Q: A helix tyrosine sits amid the site on this target, the HTH HARE-type domain of the probable DNA-directed RNA polymerase subunit delta from Listeria welshimeri serovar 6b.

Target: LSLIDVAHFILEQRKETILFPELVKEIQAFLGLKDAEIRERLVQFYTDMNIDGNFISLGNNMWGLRAW

Starting antibody Fv: VH: EVQLVESGGGLVQPGGSLRLSCAASGFTFSNYFMNWVRQAPGKGLEWVGEIRTKANSYTTHYAESVKGRFTISRDDSKNSLYLQMNSLKTEDTAVYYCARGLGGSGGGPSYYNYLDPWGQGTTVTVSS VL: DIVMTQTPLSLSVTPGQPASISCKSSQSLLEEYLDLFINWVLQKPGQSPQRLIYEASKRDSGVPDRFSGSGSGTDFTLKISRVEAEDVGVYYCMQSLFPPTFGQGTKLEIK

Backbone model:
């Protein structure tokens, strides 16, 4: 599972917006990633979330799904 | 060979309107968010706003200082970015730069291209 | 919005001497990862801005190794080990989380 796939799943389950740092912590917990592992992938993950058409940035680091 | 060229700057009175353009070449324009950044005379850089791609429904975001007065749009068929500025104030006087945002070509999305490159700028002067 | 504060705002350096510029952010919401989103930008006289450093410490292509960036949390530093005449201009730190914000700039001059 990619970080983007896990993010989509987490947002679907929450049904509400989330701050980006909180989303990162939930992904890390879900996949059991060490701090170094999540850090290594974080910039690409942030980029993928912004580019992916299924996520929407609501400002102030708040994120949700476009389908909402 | 990536190039961004702004145009449309000029002198305008307070309360007036002006439309800036940015012509892009050397990259797949439609795959990238695009940004406007401005610089008042003798001052620092200030982000003005962004417009995202078709996949993001062309969502726009604006700095609070211009929200409600400025509108960013794009025409992917013409590789062009636009800034419509209404209700101009003297504090809007600045050099306006367009800058490439997040996006990617070929190898997928990359953060490396974010706010790189910048155009040469076009000058807007708002004065009575 | 994250406010980026630079010190000093102006710096006059004898050629061959080191220079150091500090940048501090106002927020720590992502502080353990904020460095991943810190860039340094140089605007040479009469030119448009050009990125030097990304991810706080990584040099862009063609940037001399006398430029180095460092920092973590909310405190970041750009150092030039030996200032040369071509280094004159205004240096900005910026954070590239949304929305992107810039420091006030540091004008580097040769004395």
């Amino acid at each position: 599972l990619s970080l983007i796939d896990v993010a989509h799943f987490i947002l679907e389950q929450r049904k509400e917006t989330i701050l980006f740092p909180e989303l990162v912590k939930e992904i890390q917990a879900f996949l059991g990633l060490k701090d170094a592992e999540i850090r290594e992938r974080l910039v690409q993950f942030y980029t993928d979330m912004n580019i992916d058409g299924n996520f929407i940035s609501l400002g102030n680091n708040m994120w949700g799904l476009r389908a909402w | 060979e990536v190039q961004l060229v702004e145009s449309g700057g000029g002198l305008v009175q307070p309360g007036g309107s002006l439309r800036l353009s940015c012509a892009a070449s050397g990259f797949t324009f439609s795959n990238y968010f695009m940004n406007w950044v401005r610089q008042a005379p003798g001052k620092g850089l200030e982000w003005v706003g962004e417009i995202r791609t078709k996949a993001n429904s062309y969502t726009t975001h604006y700095a609070e200082s211009v929200k409600g007065r400025f509108t960013i749009s794009r025409d992917d068929s013409k590789n062009s970015l636009y800034l419509q500025m209404n209700s101009l104030k003297t504090e809007d006087t600045a050099v306006y730069y367009c800058a490439r945002g997040l996006g990617g070509s070929g190898g997928g999305p990359s953060y490396y291209n974010y706010l790189d490159p910048w155009g040469q700028g076009t000058t807007v002067t708002v004065s009575s | 919005d994250i406010v980026m504060t630079q010190t000093p705002l102006s710096l006059s350096v004898t050629p061959g001497q080191p220079a150091s510029i500090s940048c501090k952010s106002s927020q720590s919401l992502l502080e353990e990862y904020l460095d991943l989103f810190i860039n340094w930008v140089l605007q040479k006289p009469g030119q448009s801005p050009q990125r030097l450093i990304y991810e706080a410490s990584k040099r862009d292509s063609g940037v001399p190794d006398r430029f180095s960036g460092s920092g973590s949390g909310t405190d970041f530093t750009l150092k030039i080990s030996r200032v040369e005449a071509e280094d004159v201009g205004v240096y900005y730190c910026m954070q590239s989380l949304f929305p992107p914000t810039f420091g006030q700039g540091t004008k580097l001059e040769i004395k």

How do they meet?

A: All structures and binding changes here are computed, not measured. Numbering is sequential along each chain; H: and L: mark the antibody's heavy and light chains, and unprefixed residues are the target's. That tyrosine, Tyr46, lies against L:Phe37 and L:Leu97. L:Glu32 and L:Asp35 form salt bridges with Lys25 and Arg39 respectively, while the heavy chain gathers around Asn50 and Ile51.

Q: How does H:Gly103 to Val, with L:Tyr33 to Gln, change affinity?

A: It is predicted to lower it sharply. L:Gln33 still lies against Arg39 and Leu42, but probably covers them less well than an aromatic ring. H:Val103, like the glycine, only grazes Ile51, and L:Leu30 loses Phe20 and Pro21. Either substitution could be responsible. The starting design remains the template, the best design so far.

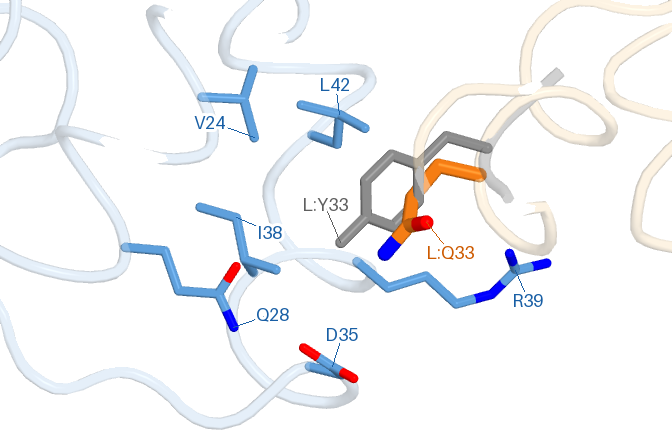
L:Tyr33 to Gln near Arg39 and Leu42, with the old side chain gray, the new one orange and target residues blue. In every panel, a dashed line is a polar contact in that particular model; the text counts only contacts that most of the models share.

Q: Does the mutant with H:Leu102 to Thr and L:Leu97 to Phe bind less well than the template?

A: Yes, far less well in the prediction. H:Thr102 trades packing on Asn50 for a hydrogen bond to Thr47. L:Phe97 keeps Tyr46 and adds Phe20 and Asn61, but light-chain CDR1 loses contacts with Phe20, Arg39 and Val43. The larger ring may displace that loop.

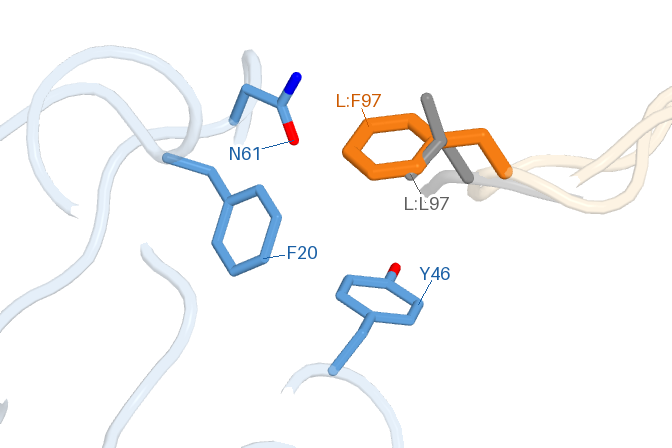
L:Leu97 to Phe, with Phe20, Tyr46 and Asn61.

Q: Which way does H:Leu102 to Thr, with L:Glu32 to Gln, shift affinity?

A: Downward; predicted affinity drops. H:Thr102 rests on Thr47 and Ile51 instead of Asn50. Neutral L:Gln32 keeps the backbone hydrogen bond to Arg39 but gives up the salt bridge with Lys25. Losing the charge plausibly costs something, though the threonine may too.

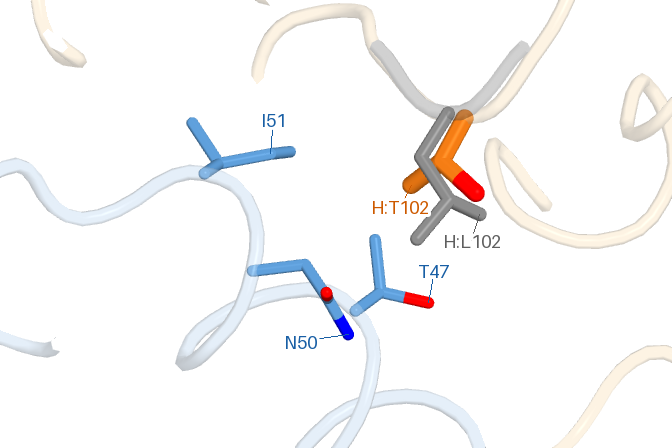
H:Leu102 to Thr beside Thr47, Asn50 and Ile51.

Q: What do H:Ala55 to Pro and L:Leu97 to Met do to affinity?

A: They are predicted to raise it, and both enter the template. L:Met97 keeps the leucine's contact with Tyr46 and also reaches Phe20, perhaps because a flexible chain fits well against both rings. H:Ala55 skims Ile51 and Gly53, whereas the proline has no stable contact in this model; it might stiffen its loop.

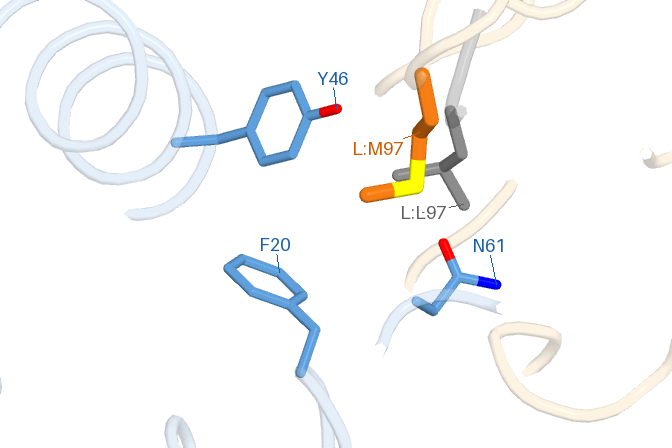
L:Leu97 to Met among Phe20, Tyr46 and Asn61.

Q: Does the mutant with H:Phe33 to Leu, H:Ser110 to Gly and L:Glu31 to Ala bind less well than the template?

A: No, it is predicted to bind better, and all three carry forward. The smaller H:Leu33 only brushes Asn50 and Ile51, where the ring packs against them. H:Gly110 drops a faint contact with Gln44, and neither L:Glu31 nor its replacement engages the target steadily. Elsewhere, H:Asn56 gains hydrogen bonds to the Asp52 backbone and Arg66, and H:Leu102 reaches Tyr46. Less bulk may let the loops settle differently.

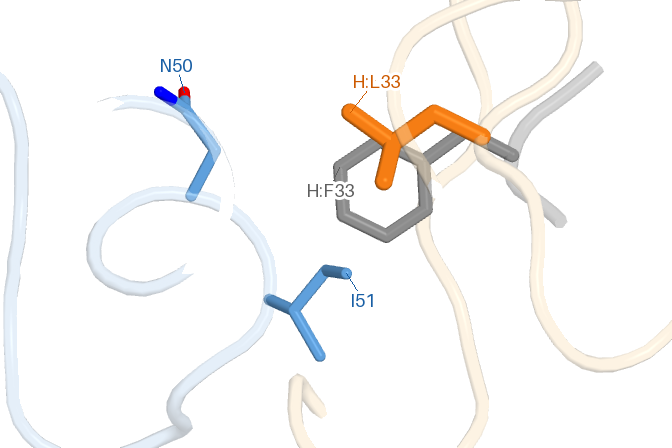
H:Phe33 to Leu next to Asn50 and Ile51.

Q: In which direction do H:Arg52 to Lys and H:Tyr112 to His move affinity?

A: Upward, by prediction, and this mutant becomes the template. H:Lys52 retains the hydrogen bond to Asn50 and also packs against it, so a slimmer side chain may suit that spot. H:His112, like the tyrosine, has no lasting contact. H:Asn56 gains a bond to the Phe55 backbone and H:Leu102 meets Thr47, while L:Met97 eases off Tyr46. Neither substitution can take sole credit.

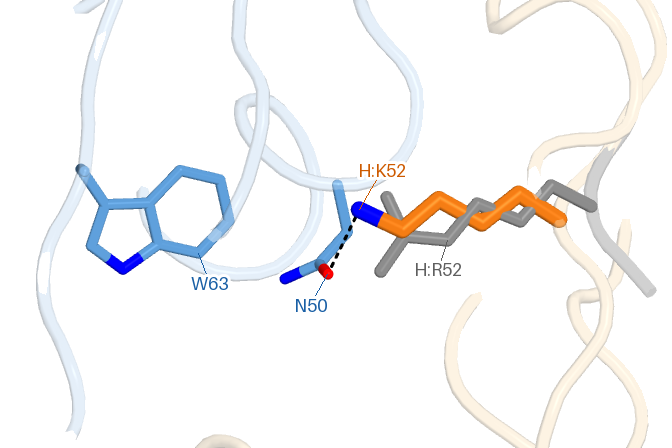
H:Arg52 to Lys, with Asn50 and Trp63.

Q: How does affinity respond to H:Leu102 to Thr plus H:Gly103 to Leu?

A: It is expected to fall steeply, so the template stays. H:Leu102 spans Tyr46, Thr47 and Asn50, whereas threonine holds only Thr47, albeit with a hydrogen bond. H:Leu103 stays as marginal to the interface as the glycine. Every mutant containing H:Thr102 fares worse, suggesting that nonpolar reach matters here, although each carries another substitution.

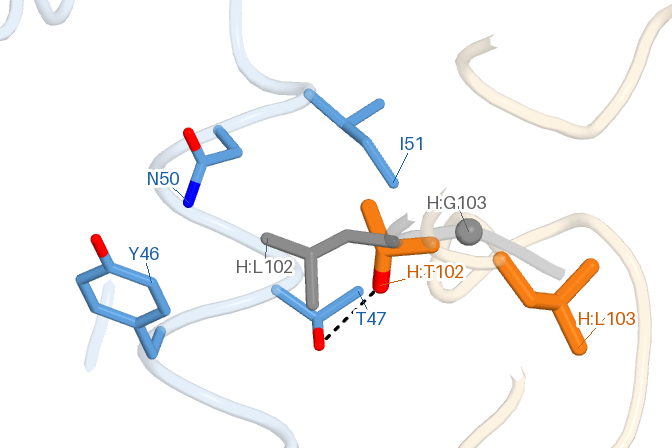
H:Leu102 to Thr and H:Gly103 to Leu near Tyr46, Thr47, Asn50 and Ile51.

Q: Do H:Pro55 to Val, H:Asn56 to Leu and L:Met97 to Leu together weaken binding?

A: Yes, modelled binding is weaker. H:Leu56 lies on Ile51 and Gly53 but lacks the asparagine's hydrogen bonds to Asp52, Phe55 and Arg66. H:Pro55, which rests on Ile51 in this template, gives way to a valine whose backbone bonds to Arg66. L:Leu97 adds packing and backbone bonds around Tyr46, apparently without compensating.

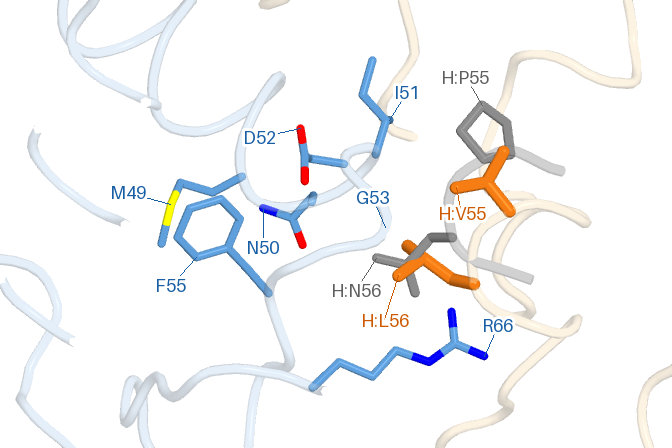
H:Asn56 to Leu and H:Pro55 to Val beside Ile51, Asp52, Gly53, Phe55 and Arg66.

Q: Which way does affinity go with H:Asn56 to Glu and L:Asp35 to Tyr?

A: Downward, and the predicted drop is large. H:Glu56 forms a salt bridge with Arg66 and bonds to the Gly53 backbone, but loses the bonds to Asp52 and Phe55. L:Tyr35 replaces a salt bridge to Arg39 with packing alone. L:Glu32 also ends up near the target's Asp35, where like charges may repel.

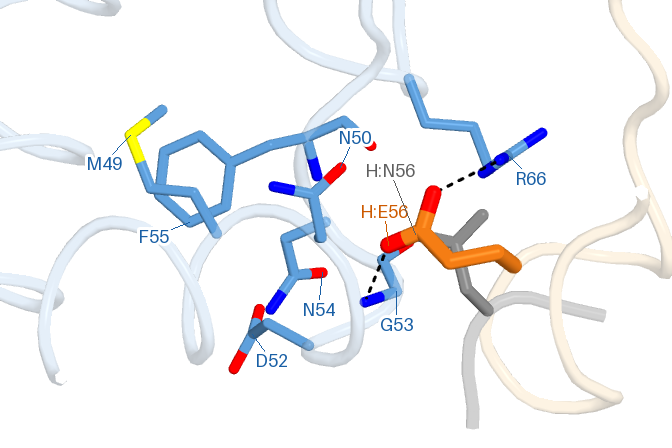
H:Asn56 to Glu among Asp52, Gly53, Phe55 and Arg66.

Q: How do H:Thr53 to Tyr, H:Tyr111 to Gln and L:Phe98 to Asn change affinity?

A: They lower it in the prediction. H:Tyr53 turns a glancing contact with Ile51 into packing and a hydrogen bond, and H:Gln111 meets Val43 instead of Gln44. L:Asn98 adds hydrogen bonds to Tyr46 and Asn50 but leaves Gly59. H:Asn56 loses its Phe55 bond and its backbone bond to Arg66, so the new polar contacts may come at the expense of existing ones.

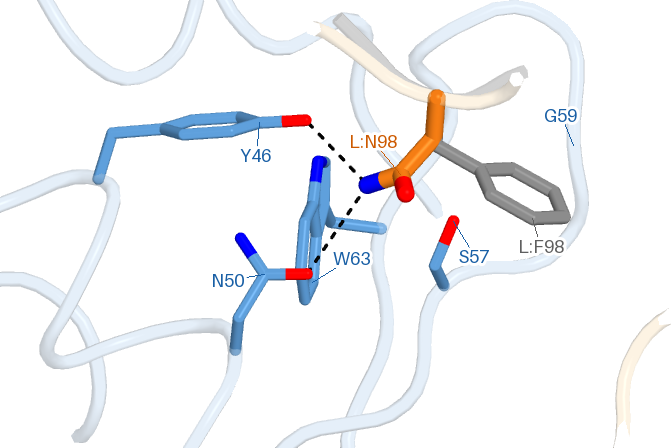
L:Phe98 to Asn, with Tyr46, Asn50 and Gly59.

Q: Does the mutant with H:Thr59 to Trp and L:Leu36 to Trp bind less well than the template?

A: Yes, computed binding is much weaker. H:Trp59 exchanges a hydrogen bond to Arg66 for contact with Ile56. L:Trp36 keeps Arg39 and Leu42 and adds Val43. However, H:Pro55, H:Asn56 and L:Leu30 each lose a contact, as though the bulky rings push neighbouring residues out of position.

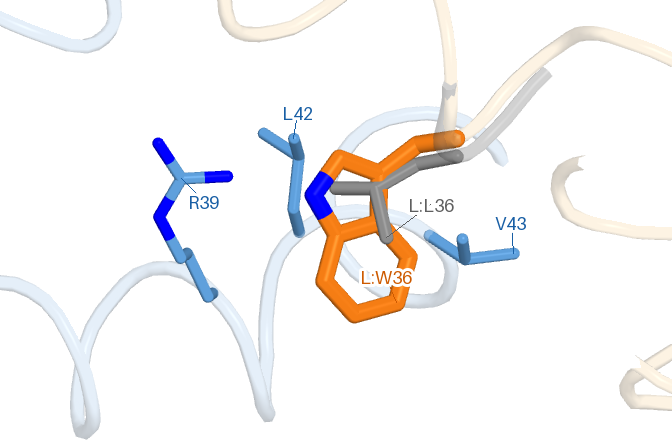
L:Leu36 to Trp against Arg39, Leu42 and Val43.

Q: In which direction do H:Leu33 to Phe and L:Met97 to Leu shift affinity?

A: Far downward, the prediction says. Both restore starting residues, and both add contacts: H:Phe33 covers Ile51 as well as Asn50, and L:Leu97 engages Phe20, Tyr46 and Asn61 where methionine makes only light contact. Yet H:Lys52 loses its hydrogen bond to Asn50, and H:Asn56 its bond to Asp52. Closer local packing may disturb those polar pairings.

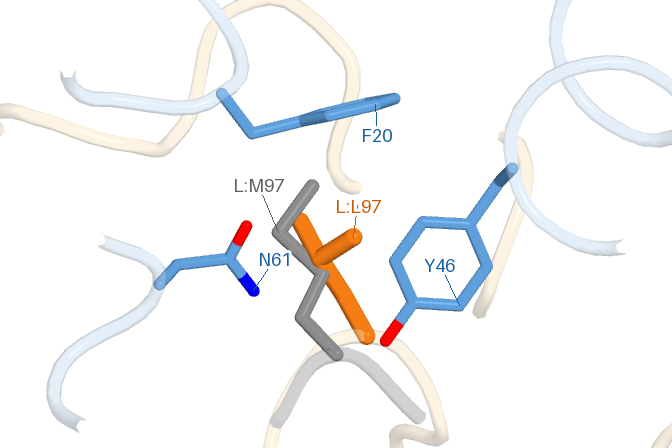
L:Met97 to Leu near Phe20, Tyr46 and Asn61.

Q: What does H:Asn56 to Leu, with H:Thr59 to Trp, do to affinity?

A: It is expected to lower it. H:Leu56 lies against Asp52, Gly53 and Arg66, keeping only its own backbone bond to Arg66. H:Trp59 again trades the threonine's Arg66 bond for Ile56. Nonpolar contact seems a poor replacement for hydrogen bonds on this patch.

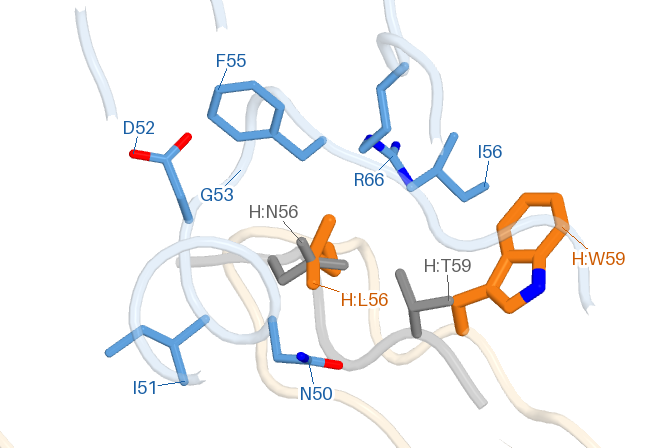
H:Asn56 to Leu and H:Thr59 to Trp beside Asp52, Gly53, Ile56 and Arg66.

Q: Is binding weaker than the template's with H:Asn56 to Trp and L:Leu30 to Tyr?

A: Yes, it is predicted to be far weaker. H:Trp56 spreads over Ile51 through Ile56 and Arg66, but of the asparagine's hydrogen bonds keeps only the one to Asp52. L:Tyr30 holds Pro21 and swaps Asn61 for Leu19. H:Lys52 and H:Thr59 lose their bonds too, so broader coverage may come at the cost of fit.

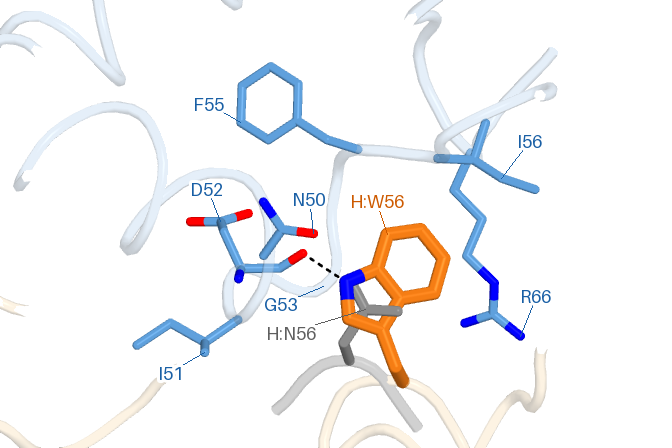
H:Asn56 to Trp among Ile51, Asp52, Phe55, Ile56 and Arg66.

Q: Which way do H:Asn56 to Asp and L:Glu55 to Met move affinity?

A: Downward; modelled affinity declines. H:Asp56 gains a salt bridge with Arg66 but loses the bonds to the Asp52 and Phe55 backbone. Aspartate matches asparagine in size but lacks its hydrogen-bond donor, which may explain the loss. L:Met55 sits more firmly on Val43 than the glutamate does, and its own effect is unresolved.

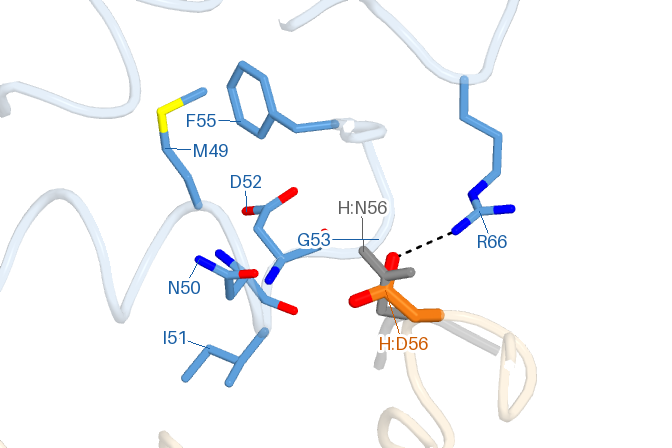
H:Asn56 to Asp, with Asp52, Phe55 and Arg66.

Q: How do H:Leu33 to Gln and H:Thr53 to Asn change affinity?

A: They are predicted to reduce it. H:Gln33 bonds to the Asn50 backbone instead of packing on that residue, and H:Asn53 bonds to and packs on Ile51, which threonine hardly reaches. H:Asn56 switches from the Asp52 and Phe55 backbone to that of Asn50 and Ile51, its partners in the starting design and perhaps a poorer arrangement.

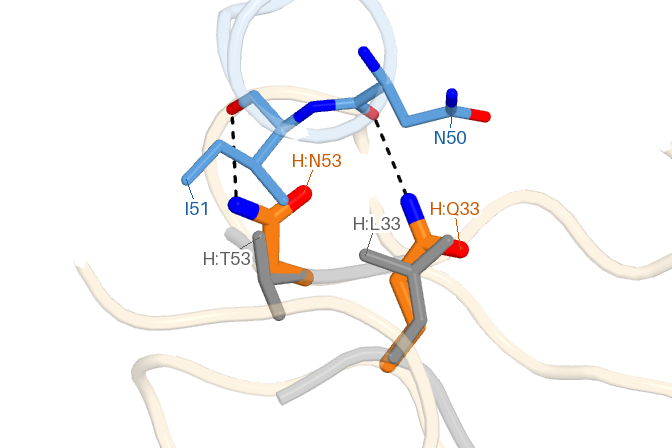
H:Leu33 to Gln and H:Thr53 to Asn next to Asn50 and Ile51.

Q: Which design comes out best overall?

A: The template carrying H:Phe33 to Leu, H:Arg52 to Lys, H:Ala55 to Pro, H:Ser110 to Gly, H:Tyr112 to His, L:Glu31 to Ala and L:Leu97 to Met. It is predicted to bind far better than the start, with a confidently modelled interface.

Its sequence: VH: EVQLVESGGGLVQPGGSLRLSCAASGFTFSNYLMNWVRQAPGKGLEWVGEIKTKPNSYTTHYAESVKGRFTISRDDSKNSLYLQMNSLKTEDTAVYYCARGLGGSGGGPGYHNYLDPWGQGTTVTVSS VL: DIVMTQTPLSLSVTPGQPASISCKSSQSLLAEYLDLFINWVLQKPGQSPQRLIYEASKRDSGVPDRFSGSGSGTDFTLKISRVEAEDVGVYYCMQSMFPPTFGQGTKLEIK

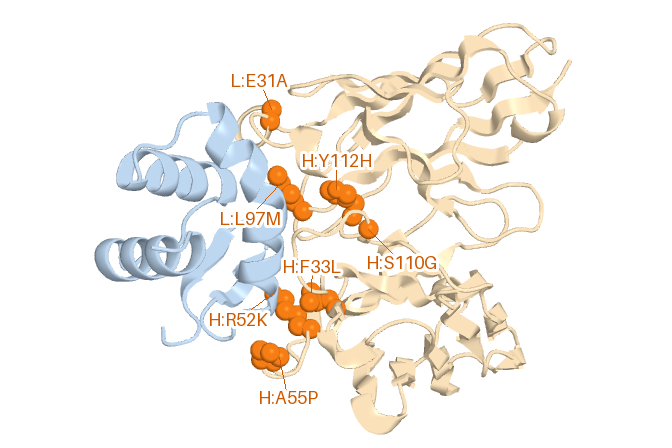
The whole final complex, with the target pale blue, the binder pale orange and side chains that differ from the start as orange spheres.

Q: What does this target want from a binder?

A: Since substitutions always come in groups, preferences at single positions are inferences. On the heavy chain, the predictions favor compact, neutral hydrogen bonders: H:Asn56 for Arg66 and the backbone of Asp52 and Phe55, and H:Thr59 for Arg66. Around Asn50 and Ile51 they favor H:Lys52 with modest nonpolar residues, H:Leu33 and H:Pro55, plus H:Leu102 stretching to Tyr46.

On the light chain, they favor the acids L:Glu32 and L:Asp35 facing Lys25 and Arg39, aromatic or aliphatic cover from L:Leu30, L:Tyr33, L:Leu36 and L:Phe37, and flexible L:Met97 beside L:Phe98 near Tyr46. They argue against removing those acids, shortening H:Leu102 to threonine, introducing tryptophan at the positions tried, or gaining contacts at the expense of the hydrogen bonds around H:Asn56.